# Reading an antibody interface with a DUF6455 protein

The target is a DUF6455 domain-containing protein from Yoonia sediminilitoris, possibly just one domain of it: MKPMGEPRKHYWQVLKMANATGTPLQAAFEDGDLGSADFADLITKCQRCPQPEKCSVILDRVRKLPDTPDFCPNRETYARLRRQA

The starting binder is an antibody Fv: VH: DVQLQESGPSLVKPSQTLSLTCSVTGDSISSRHWSWIRKFPGNRLEYMGYVSYSGDAFYNPSLKSRISITRDTSKNQYYLDLNSVTTEDTATYYCANDAFFYWGQGTLVTVSA VL: DIVLTQSPATLSVTPGNSVSLSCRASQSVAFFFHWYQQKSHESPRLLIKAGTKLFSGIPSRFSGSGSGTDFTLSINSVETEDFGMYFCQQLIMPPTTFGGGTKLEIK

Backbone model:
């Protein structure tokens, strides 16, 4: 049995990283390809990020990234969503 | 198109376990996440939780350890068990897909002595 | 949990007139937001997905606007079939939560 939490900081980080990498979260959500549980999984993986401080520094400094940083636990999901767009 | 249908008893006694089934057609339950929601008298909606495509379950903390959501991929069904019910659990129960595009018709469960 | 506050609680309208329903979130939900209609003894019917996108099969007299914390559902030229309950939902932060609803009734 696994309760759902309230991961405030990390949903913001997910949205910022998606925006910075051109990952189409909104379109995926609109099409039903990213449901509420899928988004919760992105948040949960982000909570387990090995380098959250490095992520914050990167996202504070740049508007765009050429690709998702290698340390990001959501890197493969962001890449998949970009390919599906 | 995906269709969902709730089934189960309409009356449950306090302290018993409320058990419901959602039957899904038009999609495989093993490829998606699937949710339970309830609506109380007075029109308050409460999200209960979901079962994932891998069979793991996630629950609203408001239900603590009383809730269990499981599935049977061979029957294309998923289930809600709510333990130790009280009259406050009287509600219409809905199943829905993870995008919340498709909902079942709902089933009213009354908890009464 | 994110609280969604819907207003007004009840809205009386003469068929043919237009109305707007409001939903305010306690914190930003970006575009993770849906609008539903629910008539008596029916399940919720998705009207507007992602705050602004009309769901398949929903009449074009329905529209959604807003993002972040303030969302509006508009019904242009209300028809008699439109009376019932309207709910908003946020899907950004688990657990997903719903507004308390607006009842649309005939004036």
């Amino acid at each position: 049995m696994k309760p759902m939490g309230e991961p405030r900081k990390h949903y913001w980080q997910v949205l910022k990283m998606a925006n910075a990498t051109g990952t189409p979260l909104q379109a995926a959500f609109e099409d039903g390809d990213l449901g509420s549980a899928d988004f919760a999984d992105l948040i949960t993986k982000c909570q387990r990020c090995p380098q959250p401080e490095k992520c914050s520094v990167i996202l504070d400094r740049v508007r765009k990234l050429p690709d998702t940083p290698d340390f990001c636990p959501n890197r493969e999901t962001y890449a998949r969503l970009r390919r599906q767009a | 198109d995906v269709q969902l249908q709730e089934s189960g008893p309409s009356l449950v006694k306090p302290s018993q376990t409320l058990s419901l089934t959602c039957s899904v057609t038009g999609d495989s339950i093993s490829s998606r996440h699937w949710s339970w929601i309830r609506k109380f008298p007075g029109n308050r909606l409460e999200y209960m939780g979901y079962v994932s495509y891998s069979g793991d379950a996630f629950y609203n903390p408001s239900l603590k350890s009383r809730i269990s959501i499981t599935r049977d991929t061979s029957k294309n069904q998923y289930y809600l068990d709510l333990n130790s019910v009280t009259t406050e659990d009287t509600a219409t129960y809905y199943c829905a897909n993870d995008a919340f595009f498709y909902w079942g018709q709902g089933t009213l469960v009354t908890v009464s002595a | 949990d994110i609280v969604l506050t819907q207003s007004p609680a009840t809205l009386s309208v003469t068929p043919g007139n237009s109305v707007s329903l409001s939903c305010r979130a306690s914190q930003s939900v970006a575009f993770f937001f849906h609008w539903y209609q629910q008539k008596s003894h029916e399940s919720p019917r998705l009207l507007i997905k992602a705050g602004t996108k009309l769901f398949s099969g929903i009449p074009s007299r329905f529209s959604g606007s807003g993002s972040g914390t303030d969302f509006t559902l508009s019904i242009n030229s209300v028809e008699t079939e439109d009376f019932g309950m309207y709910f908003c939902q946020q899907l950004i932060m688990p657990p997903t939560t719903f507004g308390g609803g607006t009842k649309l009734e005939i004036k």

The prefixes H: and L: mark the binder's heavy and light chains, and unprefixed residues belong to the target. Numbering is sequential along each chain. All structures and binding effects here are computed, not measured.

The site is mostly helical, with hydrophobic residues such as Tyr11, Leu15, Leu25, Phe29 and Phe39 among acidic ones such as Glu30, Asp31 and Asp38. A short loop ends at Gly35, and a helix begins at Ser36. The starting design is the initial running best.

## H:Y50I and L:P94W

Q: Is the H:Y50I, L:P94W variant predicted to be affinity-enhancing, affinity-reducing or neutral?

A: Affinity-reducing, by prediction. In CDR-H2, H:Tyr50 rests on Met4 and Ala37, while isoleucine reaches only Ala37. In CDR-L3, L:Pro94 meets Met4, Pro7 and Ala40, while tryptophan keeps only Ala40. Lost packing may be the cost, but neither change is tested alone.

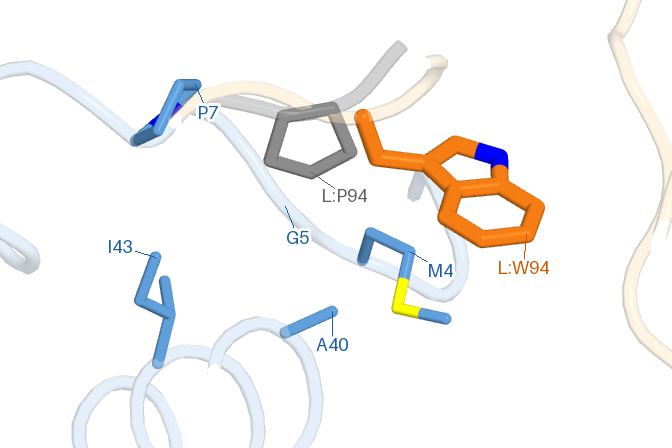
L:P94W near Met4, Pro7 and Ala40, with the old side chain gray, the new one orange and target residues blue. Each close-up shows one of several predicted models, with close polar atoms joined by dashes; the text follows the consensus of the predictions, so the two can differ.

## L:I92E and L:P94D

Q: Would the binder be expected to bind better or worse after L:I92E and L:P94D?

A: Far worse, the prediction says. In CDR-L3, L:Ile92 lies against Tyr11 and Phe39. Glutamate hydrogen-bonds to Tyr11 but leaves Phe39, L:Asp94 keeps only Ala40, and the binder shifts on the target. Added negative charge probably suits this partly hydrophobic, partly acidic surface poorly.

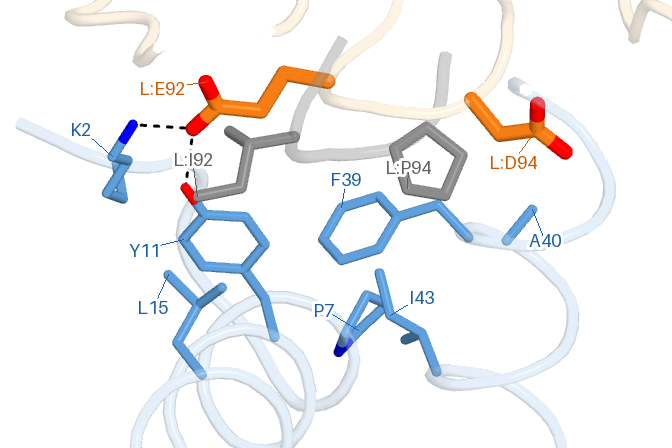
L:I92E and L:P94D with Pro7, Tyr11, Phe39 and Ala40.

## H:S31E and H:A99S

Q: Following H:S31E and H:A99S, how does predicted binding compare with the running best?

A: It is predicted to be better, and this variant becomes the running best. The contacts do not explain why. H:31 in CDR-H1 has no lasting target contact as serine or glutamate, and H:99 in CDR-H3 only grazes Gly32 and Gly35 as alanine or serine.

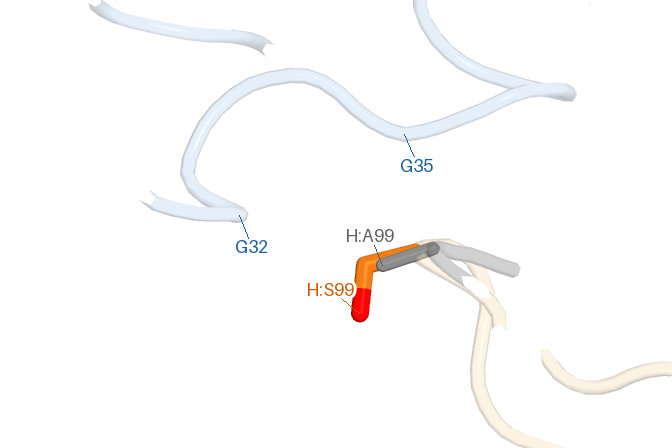
H:A99S beside Gly32 and Gly35.

## L:A30L and L:I92N

Q: What do L:A30L and L:I92N do to predicted complex formation?

A: Complex formation is predicted to be favoured, and both changes carry forward. In CDR-L1, leucine brushes Tyr11 and Leu15, where L:Ala30 has no stable contact. L:Asn92 gives up isoleucine's contact with Phe39 but hydrogen-bonds to Tyr11 while resting against it. Glutamate also makes that bond, so a neutral partner may matter, though the accompanying changes differ. Elsewhere, H:Tyr53 gains a hydrogen bond to Lys45.

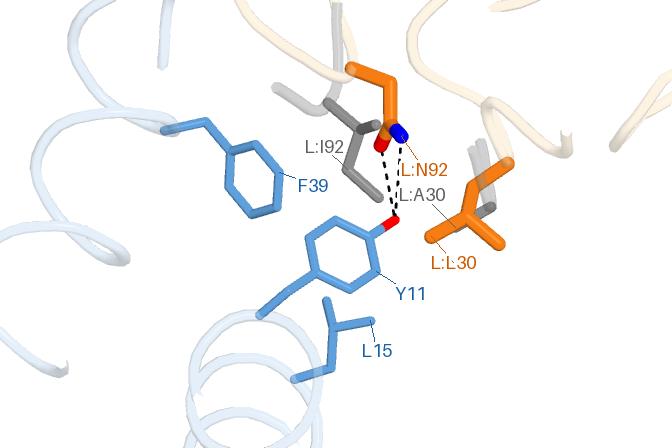
L:I92N and L:A30L with Tyr11, Leu15 and Phe39.

## L:F31V and L:A50I

Q: How would L:F31V and L:A50I change the modelled interaction?

A: They are predicted to weaken it greatly. In CDR-L1, L:Phe31 spans Leu25, Gln26 and Phe29, whereas valine reaches only Gln26. In CDR-L2, L:50 meets Phe29 and Glu30 as either alanine or isoleucine. L:His34 and L:Leu91 also lose Phe29, suggesting that the packing around this ring is disrupted.

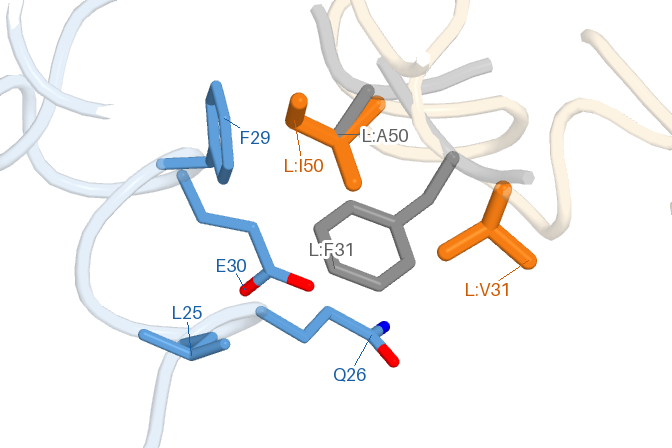
L:A50I and L:F31V with Leu25, Gln26, Phe29 and Glu30.

## L:A50I

Q: Is L:A50I alone predicted to enhance affinity, reduce it or leave it unchanged?

A: It is predicted to reduce affinity sharply. Isoleucine keeps alanine's contacts with Phe29 and Glu30, but L:Phe31 loses Leu25 and Phe29. The branched side chain probably crowds a space that suits a methyl group. This change could account for the preceding loss by itself.

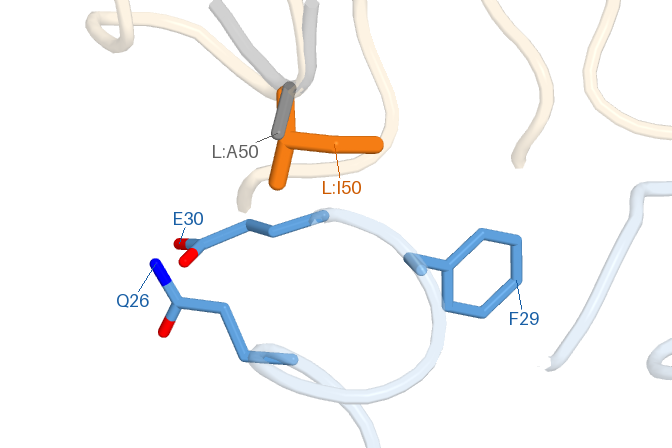
L:A50I beside Gln26, Phe29 and Glu30.

## L:P94I

Q: Should we expect better or worse binding after L:P94I?

A: Better, in the model, and this becomes the running best. By now L:Pro94 touches only Ala40, while isoleucine covers Ala37 too. L:Leu30 also settles onto Leu15, although L:Met93 leaves Tyr11. A medium aliphatic side chain seems to fit the flat patch these alanines form on one helix face.

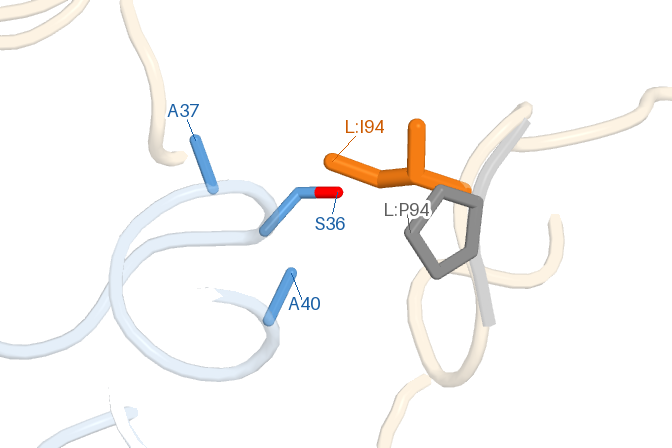
L:P94I with Ser36, Ala37 and Ala40.

## L:F31M and L:F32Y

Q: With L:F31M and L:F32Y, how does the binder's predicted binding compare with the running best?

A: It is predicted to bind far worse. Methionine keeps Gln26 and Phe29 but misses Leu25. Next door, L:Phe32 touches Phe29 and Phe39, while tyrosine retains only Phe29. Its hydroxyl may be unwelcome among these nonpolar rings, but the two effects cannot be separated.

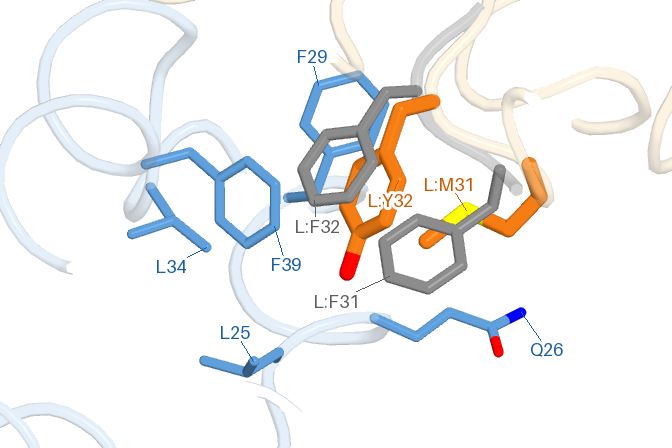
L:F31M and L:F32Y with Leu25, Gln26, Phe29 and Phe39.

## H:D98I

Q: What is the predicted effect of H:D98I on complex formation?

A: Complex formation is predicted to be strongly disfavoured. In CDR-H3, H:Asp98 hydrogen-bonds to the backbone of Ser36, Ala37 and Asp38. Isoleucine touches Gly35 and Ala37 but makes none of those bonds. A helix's first turn exposes backbone NH groups that a carboxylate can cap, and this apparently outweighs repulsion from nearby Asp38.

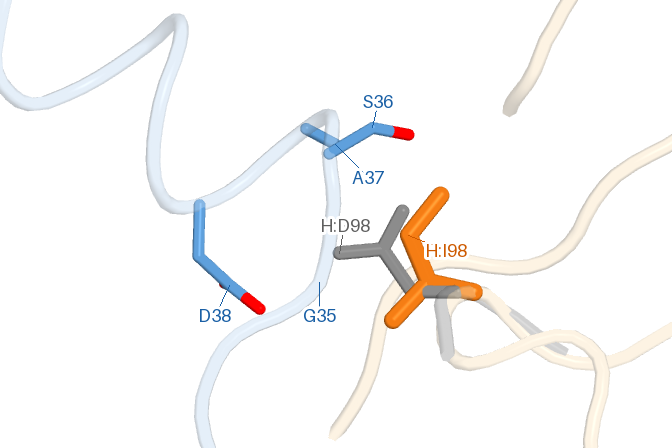
H:D98I beside Gly35, Ser36, Ala37 and Asp38.

## H:D98G and L:A50V

Q: How are H:D98G and L:A50V expected to change the interaction?

A: They are expected to weaken it severely. The model cannot place this variant on the target with confidence, so no new contacts can be read. Glycine has no side chain to cap the helix, and valine may crowd the space by Phe29. Either could contribute.

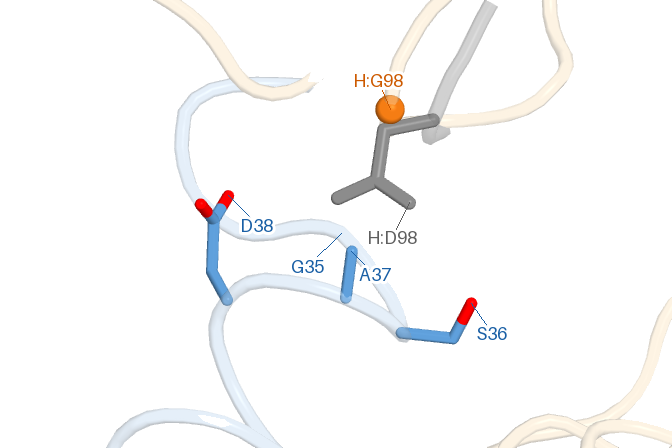
H:D98G with Gly35, Ser36, Ala37 and Asp38.

## H:D98H and L:F31M

Q: Does the prediction class H:D98H with L:F31M as affinity-enhancing, affinity-reducing or neutral?

A: Strongly affinity-reducing, as computed. Histidine hydrogen-bonds to the backbone of Gly32 instead of the start of the helix, and L:Met31 again misses Leu25. A bond to the loop seems a poor substitute for the cap, though methionine may share the blame.

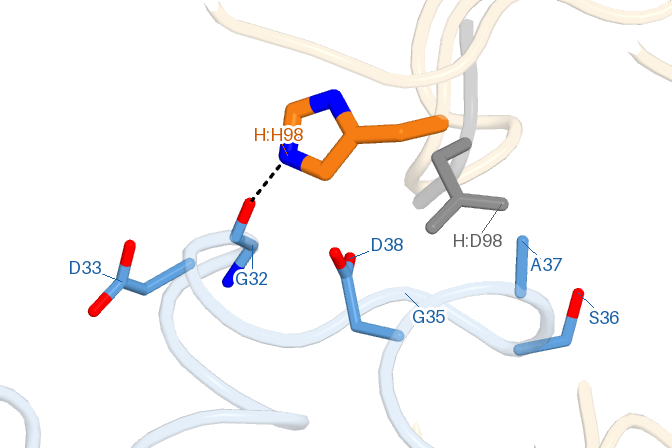
H:D98H with Gly32 and the stretch from Gly35 to Asp38.

## L:L30F and L:L91I

Q: Would modelled binding be better or worse after L:L30F and L:L91I?

A: Much worse, according to the model. Phenylalanine extends L:30 from Leu15 to Tyr11 and Trp12, and L:91 in CDR-L3 meets Phe29 and Ser36 before and after. These contacts do not explain the loss, a reminder that touching more of the target need not mean fitting it better.

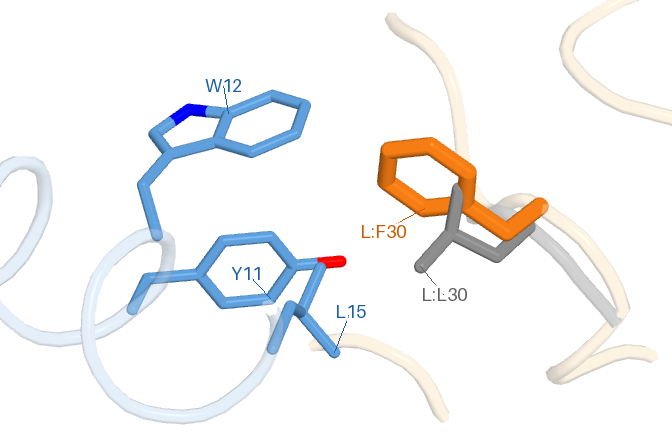
L:L30F with Tyr11, Trp12 and Leu15.

## L:L30A and L:N92I

Q: Following L:L30A and L:N92I, how does predicted binding stand against the running best?

A: It is predicted to be worse. Both changes restore starting residues. Alanine only skims Leu15, where leucine sits against it, and isoleucine regains Phe39 but loses the hydrogen bond to Tyr11. This supports L:Leu30 and L:Asn92 as a pair without showing which matters more.

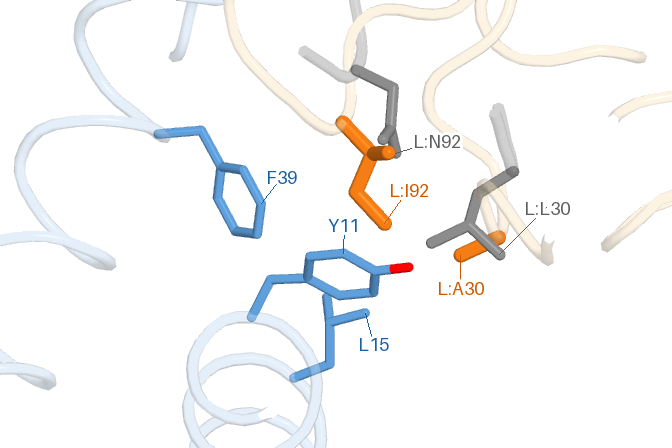
L:N92I and L:L30A with Tyr11, Leu15 and Phe39.

## L:S28R and L:L91Y

Q: How should L:S28R and L:L91Y affect computed complex formation?

A: Complex formation is predicted to be disfavoured. L:28 in CDR-L1 makes no persistent contact as serine or arginine. Tyrosine at L:91 keeps Ser36 but loses leucine's contact with Phe29, and L:His34 loses Phe29 too. Leucine's shape may fit best here, though L:91 is never changed alone.

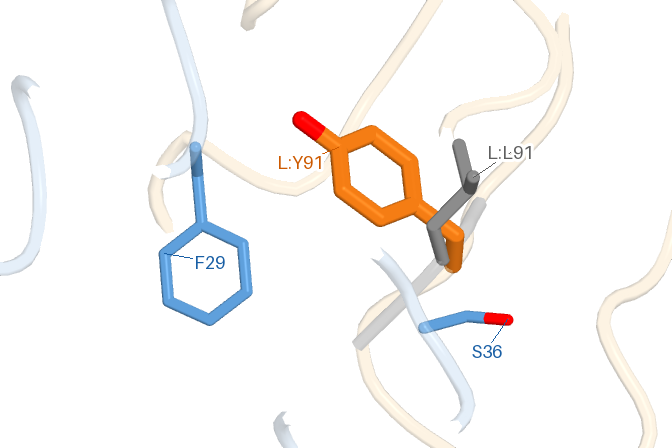
L:L91Y with Phe29 and Ser36.

## H:D98N and L:N92L

Q: How would H:D98N and L:N92L alter the predicted interaction?

A: They are predicted to weaken it greatly. H:Asn98 hydrogen-bonds to Asp38 but loses aspartate's backbone bonds. L:Leu92 touches Tyr11 and Phe39 without asparagine's hydrogen bond. Since asparagine is close to aspartate in shape, the charge at H:98 may be important, although the change at L:92 clouds that reading.

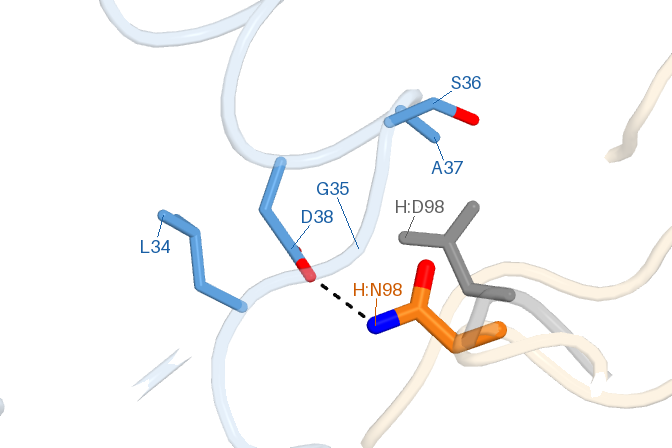
H:D98N with Gly35, Ser36, Ala37 and Asp38.

## L:F31L

Q: Is the L:F31L variant predicted to be affinity-enhancing, affinity-reducing or neutral?

A: It is predicted to be affinity-reducing. Leucine keeps Gln26 but loses Leu25 and Phe29, and L:Leu30 slips off Leu15. Valine and methionine also miss Leu25, so the reach of the broad aromatic ring seems to matter beyond being hydrophobic.

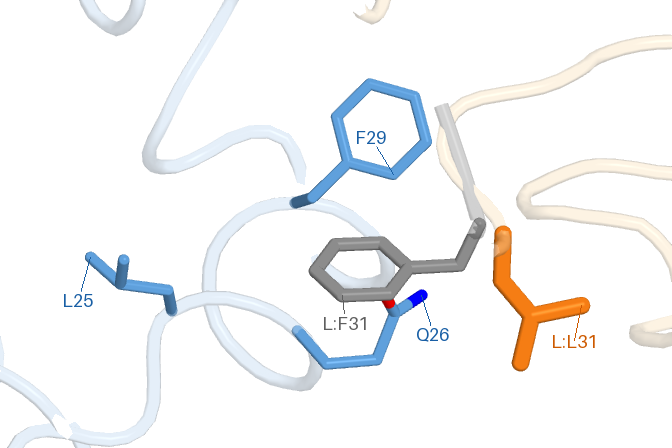
L:F31L with Leu25, Gln26 and Phe29.

## The resulting design

The best design overall carries H:S31E, H:A99S, L:A30L, L:I92N and L:P94I. It is predicted to bind far better than the start, with a confidently modelled interface: VH: DVQLQESGPSLVKPSQTLSLTCSVTGDSISERHWSWIRKFPGNRLEYMGYVSYSGDAFYNPSLKSRISITRDTSKNQYYLDLNSVTTEDTATYYCANDSFFYWGQGTLVTVSA VL: DIVLTQSPATLSVTPGNSVSLSCRASQSVLFFFHWYQQKSHESPRLLIKAGTKLFSGIPSRFSGSGSGTDFTLSINSVETEDFGMYFCQQLNMIPTTFGGGTKLEIK

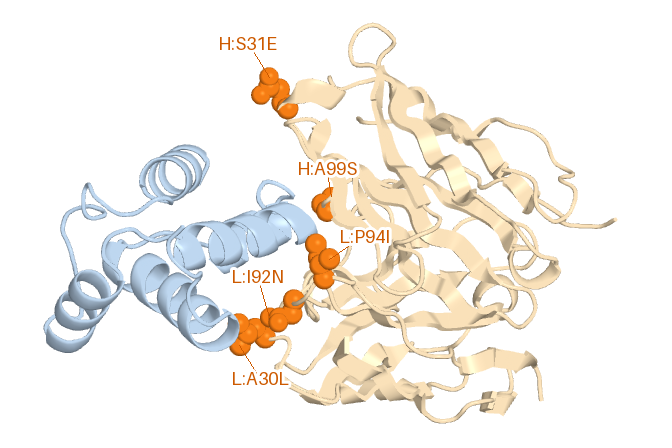
The whole final complex, with the target pale blue, the binder pale orange and side chains that differ from the start as orange spheres.

## What this target wants

The predictions favour aspartate at H:98, capping the helix that begins at Ser36. Every variant that replaces it is predicted to bind far worse, even with Asp38's like charge nearby.

They also favour close nonpolar packing around Phe29, with phenylalanine at L:31 and a small alanine at L:50. L:Phe32 and L:Leu91 look worth keeping, on the weaker evidence of paired changes. Isoleucine at L:94 is favoured over Ala37 and Ala40, as is the pair of L:Leu30 on Leu15 and L:Asn92 bonded to Tyr11. H:Glu31 and H:Ser99 are favoured together for no visible reason.

The predictions argue against losing the helix cap, adding bulk at L:50, replacing the ring at L:31 with an aliphatic side chain, or placing acids at both L:92 and L:94.